Engineer: A tryptophan in the last helix of a GrpB family protein from Bacilli marks our site.

The target sequence: MRYLELINYQDSWPTEFDKTAKEIKVIFGDTASRIHHIGSTSIPGMMAKPTIDVLIEVQDISYVDALNTKMEVAGYIPRGENGIEGRRFFIKEEQQKRTHHVHVFQSGSDEINKHLAFRDYLIAFPNEAARYKQFKKDYIKGSSQDVAVYQQSKHNLVSELTENALKWRKSNE

The starting antibody Fv: VH: QVQLVQSGAEVRKPGASVKVSCKASGDTKKSLFLSWVRQAPGQGLEWMGSIFTALNAVAYAQKFQGRVTITADESTSTAYMELSSLRSEDTAIYYCARLRSRTLTLVSWGKGTLVTVSS VL: DIQMTQSPSTLSASIGDRVTITCRASEGIYDSLAWYQQKPGKAPKLLIYKGSTLHSGAPSRFSGSGSGTDFTLTISSLQPDDFATYYCQQLYTGSKTFGGGTKLEIK

In silico complex, binder last:
């Protein structure tokens, strides 16, 4: 990672997602069953890198590679699985800044549930979201002098929040 | 399957506090996601806050921040809502309701607890 | 906090009428909206969630539509059991704001 820019929540992010979702729906058509806004930009009041994370649920992941050319015409770079088995990943950049991440999973994937539970839990419990926001604020103030400690602490916190979110989701299905 | 049984009506003077309970019965082995919602006479519904009992994770409406405390005792499957510095406009029926985590909707409601604040 | 504006505040209608109630959010909330029905002296009941999904056990004459800021609850053919007060609620932010309610009356 070069320069990580974290900014305050922008009221425009839901609208930017809506524009992206409409564009994706034209490209994917009936292949996409659902299109979700995920990640930190989907959580009101959360600090985030200004990169819109989109999760697309598809009926059959094997059909997505045939859409790569259409995605490229729309400015997205296909990255295949990019480290997560069963995912299709696309990125979009403008002026050398990452603007979009698009994650595609087959319906029923546990990855869909993890992303949605994380988002929904932090929306439902601002005190839990505040733990994550405070971690980001501390990073900006230069409390990350030890890069290895920072990275481990981020991983631990995100893992804990995800476990809490999944427990909450399962307990009240 | 889960039934919510609320404590009985309360009368308080301005400046006092009140603590309303909400006991879950039936299939109670699971932790609960509960909200408190109030309704003044002839008025609409007003969300006060929520709790996920297993983690003591709480959320409060900004209007009530600093006056409301929501807690739970998981050993008795009981949640509590305490409202302090009572005013006459706090006279209302106070409901507890169970939320579904996937939809964030209030799917099971208690009968409500009338709290009357009068001099 | 997101403000939820319901209209009308009171609506008179006859059995068999098609009834429409609206709810407007002060900001975009995607489809994160629920509708509740409340009869006098009773706790509310869930009718619709995610803007348009009918809750299990709610009558099929109820439907919801809309996304973003503008939402509609429709009763296709009004029945005697439908005279009640209806509330929308946004579920997008942690504040979970209700609309002011719409009282549906006979006539």
């Amino acid at each position: 990672m070069r320069y990580l820019e974290l900014i305050n929540y922008q009221d425009s992010w839901p609208t930017e997602f809506d524009k992206t979702a409409k564009e994706i729906k034209v490209i994917f058509g009936d292949t996409a069953s659902r299109i979700h806004h995920i990640g930190s930009t989907s959580i009101p009041g959360m600090m985030a890198k200004p990169t819109i994370d989109v999760l697309i649920e598809v009926q059959d992941i094997s059909y997505v590679d045939a859409l790569n050319t259409k995605m490229e015409v729309a400015g997205y770079i296909p990255r295949g699985e990019n480290g997560i088995e069963g995912r299709r990943f696309f990125i979009k950049e403008e002026q050398q800044k990452r603007t979009h991440h698009v994650h595609v999973f087959q319906s029923g994937s546990d990855e869909i549930n993890k992303h949605l539970a994380f988002r929904d839990y932090l929306i439902a419990f601002p005190n839990e979201a505040a733990r994550y926001k405070q971690f980001k604020k501390d990073y900006i103030k230069g409390s990350s002098q030890d890069v290895a400690v920072y990275q481990q602490s981020k991983h631990n916190l995100v893992s804990e929040l995800t476990e809490n979110a999944l427990k909450w989701r399962k307990s009240n299905e | 399957q889960v039934q919510l049984v609320q404590s009985g009506a309360e009368v308080r003077k301005p400046g006092a506090s009140v603590k309303v309970s909400c006991k879950a019965s039936g299939d109670t082995k699971k932790s609960l996601f509960l909200s408190w919602v109030r309704q003044a006479p002839g008025q609409g519904l007003e969300w006060m806050g929520s709790i996920f009992t297993a983690l003591n994770a709480v959320a409060y409406a900004q209007k009530f921040q600093g006056r409301v405390t929501i807690t739970a005792d998981e050993s008795t499957s009981t949640a509590y809502m305490e409202l302090s510095s009572l005013r006459s406009e706090d006279t209302a029926i106070y409901y507890c309701a169970r939320l579904r985590s996937r939809t964030l909707t209030l799917v099971s409601w208690g009968k409500g607890t009338l709290v009357t604040v009068s001099s | 906090d997101i403000q939820m504006t319901q209209s009308p505040s009171t609506l008179s209608a006859s059995i068999g009428d098609r009834v429409t109630i609206t709810c407007r959010a002060s900001e975009g909330i995607y489809d994160s909206l629920a509708w509740y029905q409340q009869k006098p002296g009773k706790a509310p009941k869930l009718l619709i969630y995610k803007g348009s999904t009918l809750h299990s056990g709610a009558p099929s004459r109820f439907s919801g539509s809309g996304s973003g800021t503008d939402f509609t609850l429709t009763i296709s053919s009004l029945q005697p059991d439908d005279f009640a007060t209806y509330y929308c609620q946004q579920l997008y932010t942690g504040s979970k704001t209700f609309g002011g309610g719409t009282k549906l009356e006979i006539k």

Analyst: That is W168, and VH F33, F52, S101 and L104 surround it, while VL Y30 reaches a separate patch at P14, F17 and H37. Every structure and binding effect we discuss is computed, not measured. Numbering is sequential along each chain, and residues without a VH or VL label are the target's.

Engineer: Would VH A57->E and R98->L with VL Y30->W count as affinity maturation?

Analyst: No, predicted affinity erodes. VH E57 puts a negative charge beside E128, and VL W30 keeps F17 but loses P14 and the hydrogen bond to H37. VH L98 has no lasting contact. Any of these could contribute.

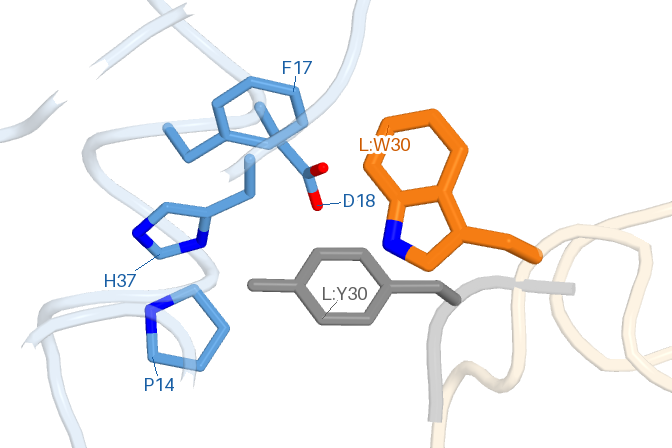
VL Y30->W near P14, F17 and H37, with the old side chain gray, the new orange and target residues blue. The close-ups each come from a single predicted structure, whose polar contacts are dashed; a bond that most other predictions lack is treated as absent in the text.

Engineer: I need a binder at least as good as the parent sequence. Does VH F52->L with VL Y30->F and K96->I clear that bar?

Analyst: No, it is predicted to fall far short, with no reliable placement on the target. The mutations remove VH F52's ring from F125 and W168, and VL Y30's hydroxyl from H37, but their effects cannot be separated.

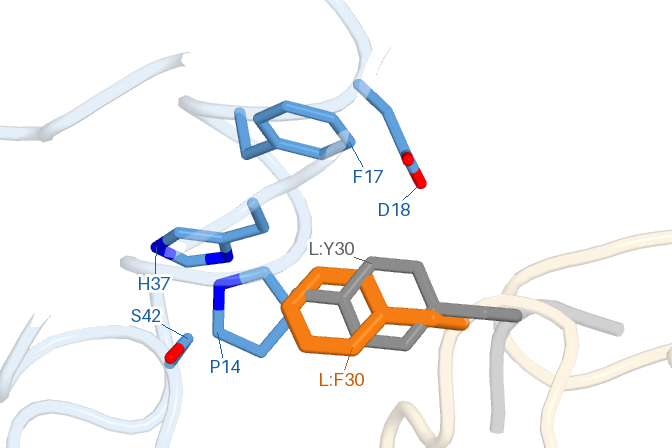
VL Y30->F near P14, F17 and H37.

Engineer: Do VH A57->V and S101->A cost us anything?

Analyst: No, modelled binding holds. VH A101 gives up hydrogen bonds to W168 but still rests against it, while VH V57 adds contact with E128. The parent sequence stays.

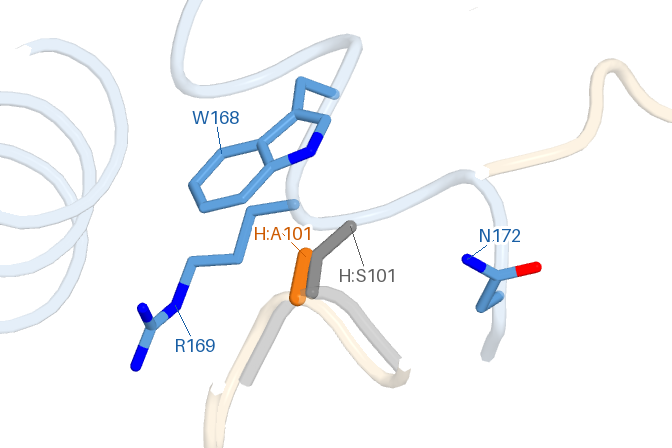
VH S101->A near W168, R169 and N172.

Engineer: Suppose we introduce VH A54->M and S101->T. What happens?

Analyst: Predicted binding stays put. VH M54 leans on K167, and VH T101 hydrogen-bonds to R169 and N172 rather than W168. Neither mutation is kept.

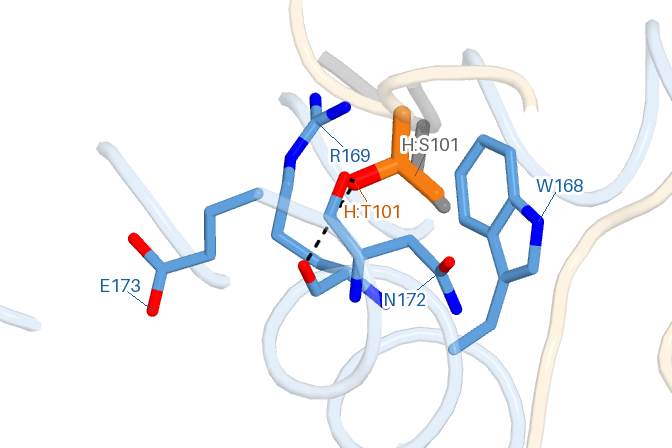
VH S101->T near W168, R169 and N172.

Engineer: Would VH I51->Y and A54->D mature affinity?

Analyst: No, computed affinity drops sharply, and the pose becomes uncertain. VH I51 has no stable target contact and VH A54 only grazes K167, so contacts don't explain it. A bulky tyrosine might distort CDR-H2.

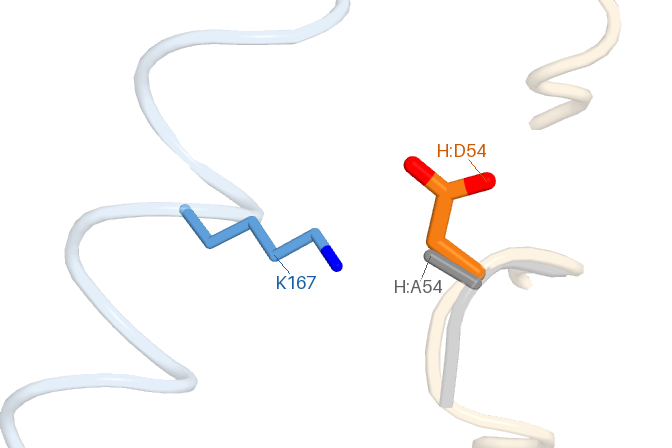
VH A54->D near K167.

Engineer: Does VH F52->N alone measure up to the parent sequence?

Analyst: No, it falls far short in the prediction, with no dependable pose. The phenylalanine nestles among F125, K167, W168 and S171. A small, polar asparagine probably cannot replace that aromatic packing.

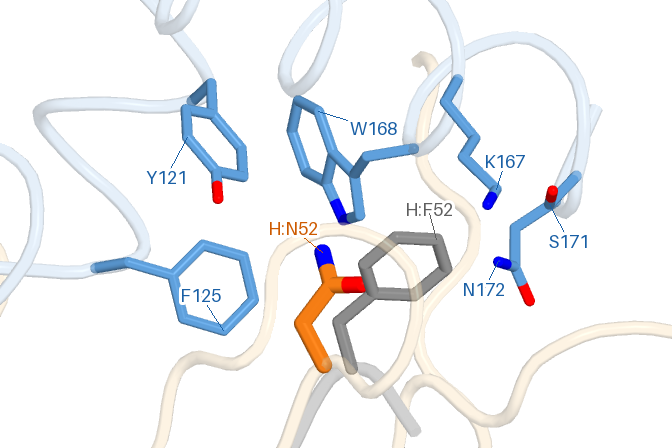
VH F52->N, overlaid on the parent sequence's pose, near F125, K167 and W168.

Engineer: Is there a cost to VH V58->T with VL G94->A?

Analyst: No, predicted binding improves, and this mutant becomes the parent sequence. Threonine keeps valine's shape but adds a hydroxyl, and VH T58 hydrogen-bonds to N127, as does the VH N56 backbone. VL A94 sets its new methyl against A124 and P126. Either mutation may be responsible.

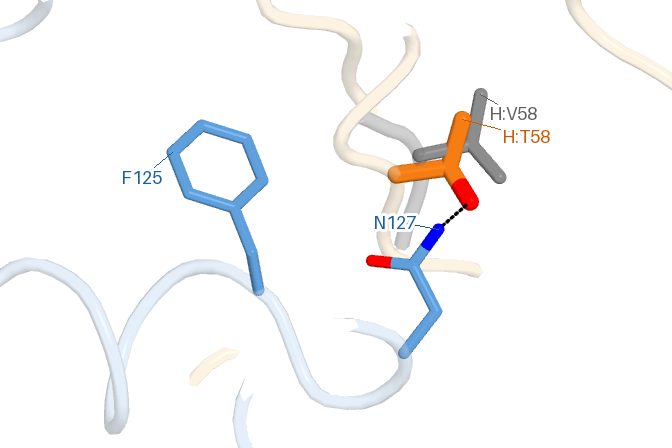
VH V58->T near F125 and N127.

Engineer: What happens with VH F33->L, T58->S and S101->M?

Analyst: Expected binding decreases steeply, and no trustworthy complex emerges. VH F33's ring lies against F125 and W168 in the parent sequence, so leucine may fill that space poorly. Methionine may also crowd W168 where serine fits.

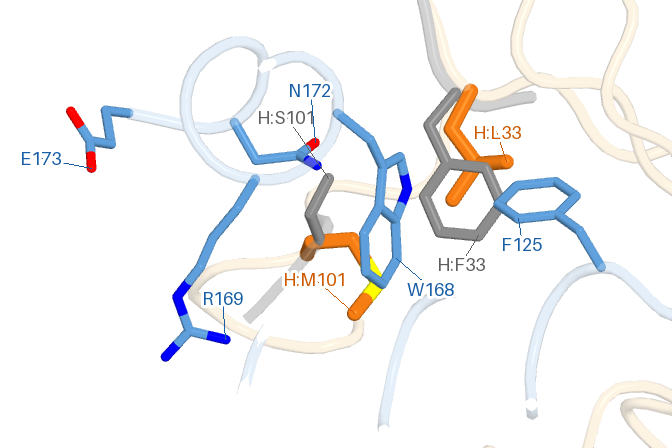
VH S101->M and F33->L near F125, W168 and N172.

Engineer: Are VH S31->L, N56->L and A57->Q affinity-maturing?

Analyst: No, they erode predicted affinity. The hydrogen bonds from VH positions 56 and 58 to N127 vanish, which may explain it. Neither leucine engages the target, though VH Q57 reaches E128.

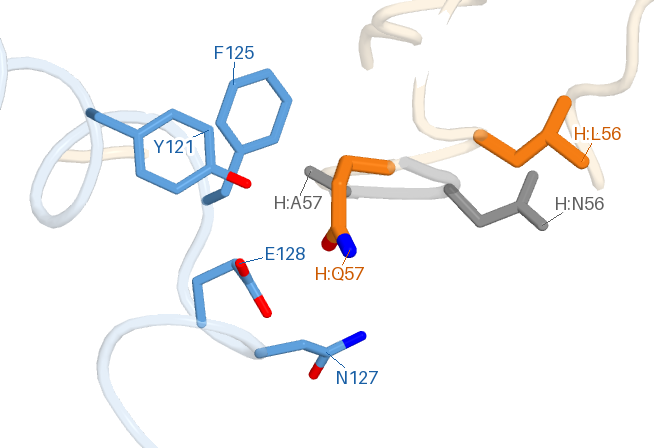
VH A57->Q and N56->L near F125, N127 and E128.

Engineer: Do VH S31->D and R100->K with VL Y30->H meet the parent sequence's standard?

Analyst: Yes, the mutant is predicted to match it, without replacing it. VL Y30 hydrogen-bonds to D18 in the current pose, whereas histidine only brushes it. VH K100 loses E173, and VH D31 stays peripheral. The contacts don't show why these losses are tolerated.

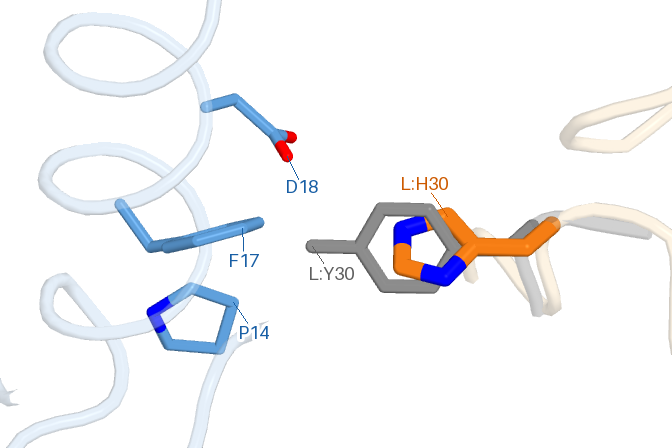
VL Y30->H near P14, F17 and D18.

Engineer: Do we lose anything with VH L32->A, L55->W and S101->Q?

Analyst: Yes, a great deal of predicted binding. VH W55 gains a hydrogen bond to Y121 and VH Q101 one to S171, but VH F33 loses N172 and VH F52 loses K167. The larger side chains may displace these central rings.

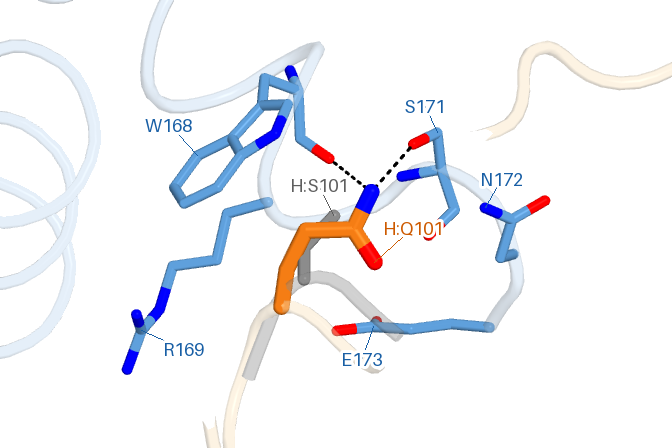
VH S101->Q near W168, R169 and S171.

Engineer: If we introduce VL S32->Y, how does binding respond?

Analyst: Computed binding increases, and the mutation joins the parent sequence. Serine makes no sustained contact, while tyrosine extends from CDR-L1 to hydrogen-bond with R119 and D120 and lie against D120 and I123. Its reach and polar tip seem to suit this partly charged helix, although the CDR-H2 backbone bonds to N127 are lost.

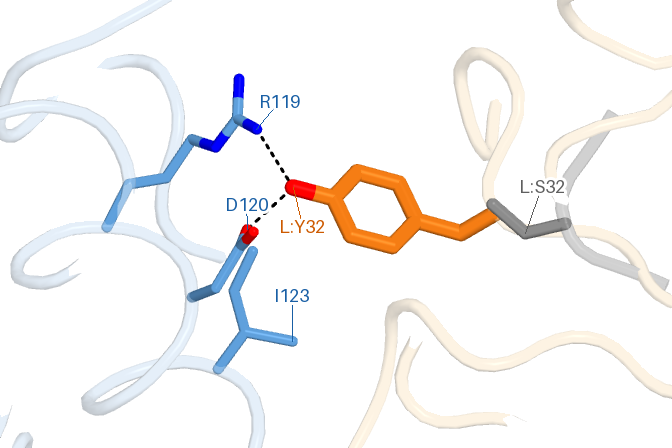
VL S32->Y near R119, D120 and I123.

Engineer: Would VH A54->G, A57->V and L99->V qualify as maturation?

Analyst: Yes, predicted affinity matures, and all three carry forward. The VH G54 backbone hydrogen-bonds to K167, which VH L55 now touches too, perhaps because glycine lets the loop settle closer. VH V57 adds E128 contact, while VH V99 remains marginal. No mutation can be credited individually.

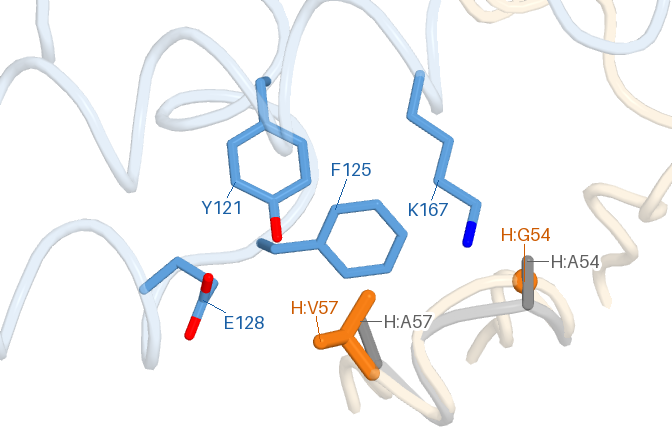
VH A57->V and A54->G near F125, E128 and K167.

Engineer: Is VH L32->M with VL Y30->I and L91->F at least as good as the parent sequence?

Analyst: No, its modelled binding falls short. VL I30 retains P14 but loses F17 and H37, and nearby VL Y32 lets go of D120. The other two mutated residues still only skim the target.

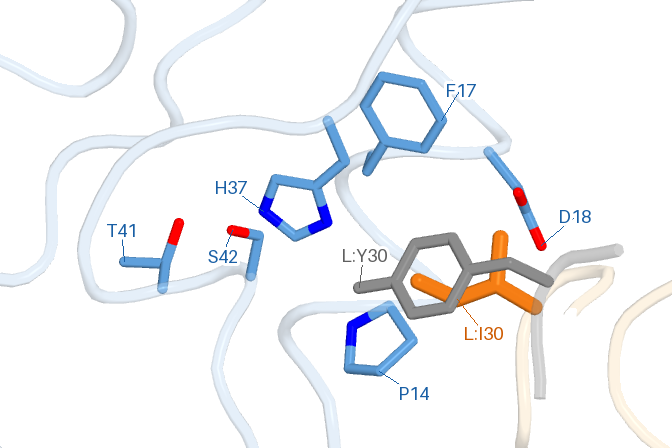
VL Y30->I near P14, F17 and H37.

Engineer: Do VH R100->S and S101->P with VL Y30->L carry a cost?

Analyst: Yes, predicted binding weakens. VH P101 and VL L30 preserve packing but lose the hydrogen bonds to W168 and H37, respectively, and VH S100 is out of contact. Since the earlier VH A101 mutant holds without those W168 bonds, proline's rigidity or the missing tyrosine seems the likelier cause.

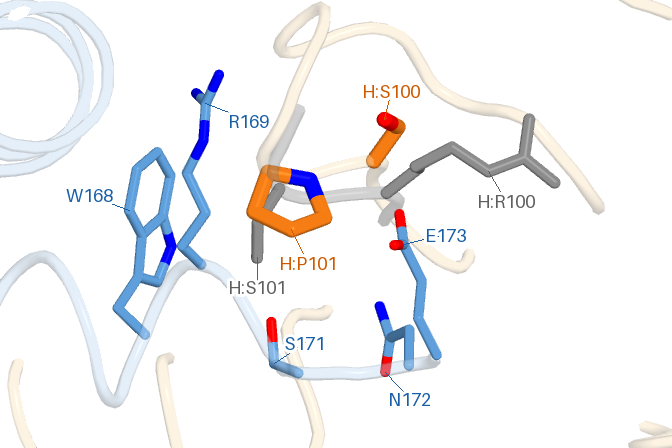
VH S101->P and R100->S near W168, R169 and N172.

Engineer: Which design comes out best?

Analyst: The one carrying VH A54->G, A57->V, V58->T and L99->V with VL S32->Y and G94->A. It is predicted to bind far better than the start, with a confidently modelled interface.

Its sequence: VH: QVQLVQSGAEVRKPGASVKVSCKASGDTKKSLFLSWVRQAPGQGLEWMGSIFTGLNVTAYAQKFQGRVTITADESTSTAYMELSSLRSEDTAIYYCARVRSRTLTLVSWGKGTLVTVSS VL: DIQMTQSPSTLSASIGDRVTITCRASEGIYDYLAWYQQKPGKAPKLLIYKGSTLHSGAPSRFSGSGSGTDFTLTISSLQPDDFATYYCQQLYTASKTFGGGTKLEIK

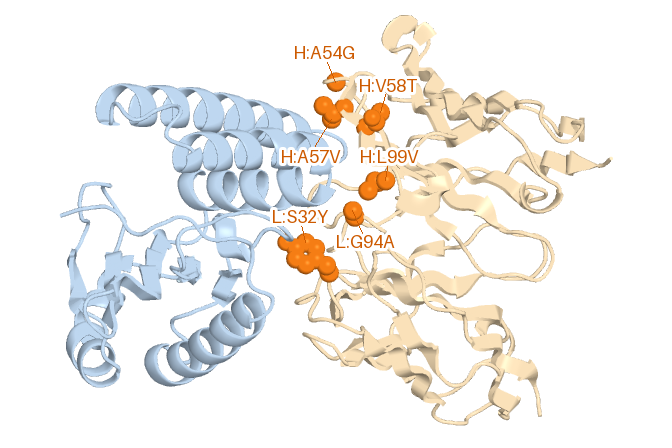
The final complex, with the target pale blue, the binder pale orange and mutated side chains as orange spheres.

Engineer: So what does this target want from a binder?

Analyst: The predictions favor aromatic rings at VH 33 and 52 against F125 and W168, although only VH 52 is tested alone. They also favor tyrosines that both pack and hydrogen-bond: VL Y32 at R119, D120 and I123, and, less certainly, VL Y30 at P14, F17 and H37, where a mutant carrying histidine also holds.

Evidence from combined mutations points to compact residues elsewhere: glycine at VH 54 beside K167, valine at VH 57 against F125, and serine, alanine or threonine at VH 101 beside W168. VH T58 and VL A94 help as a pair, though their contacts are not prominent in the final complex.

The predictions argue against removing the VH F52 ring and, more tentatively, against long side chains or proline at VH 101, extra bulk at VH 51 or 55, and an acid facing E128. New contacts appear to help only when the aromatic core keeps its place.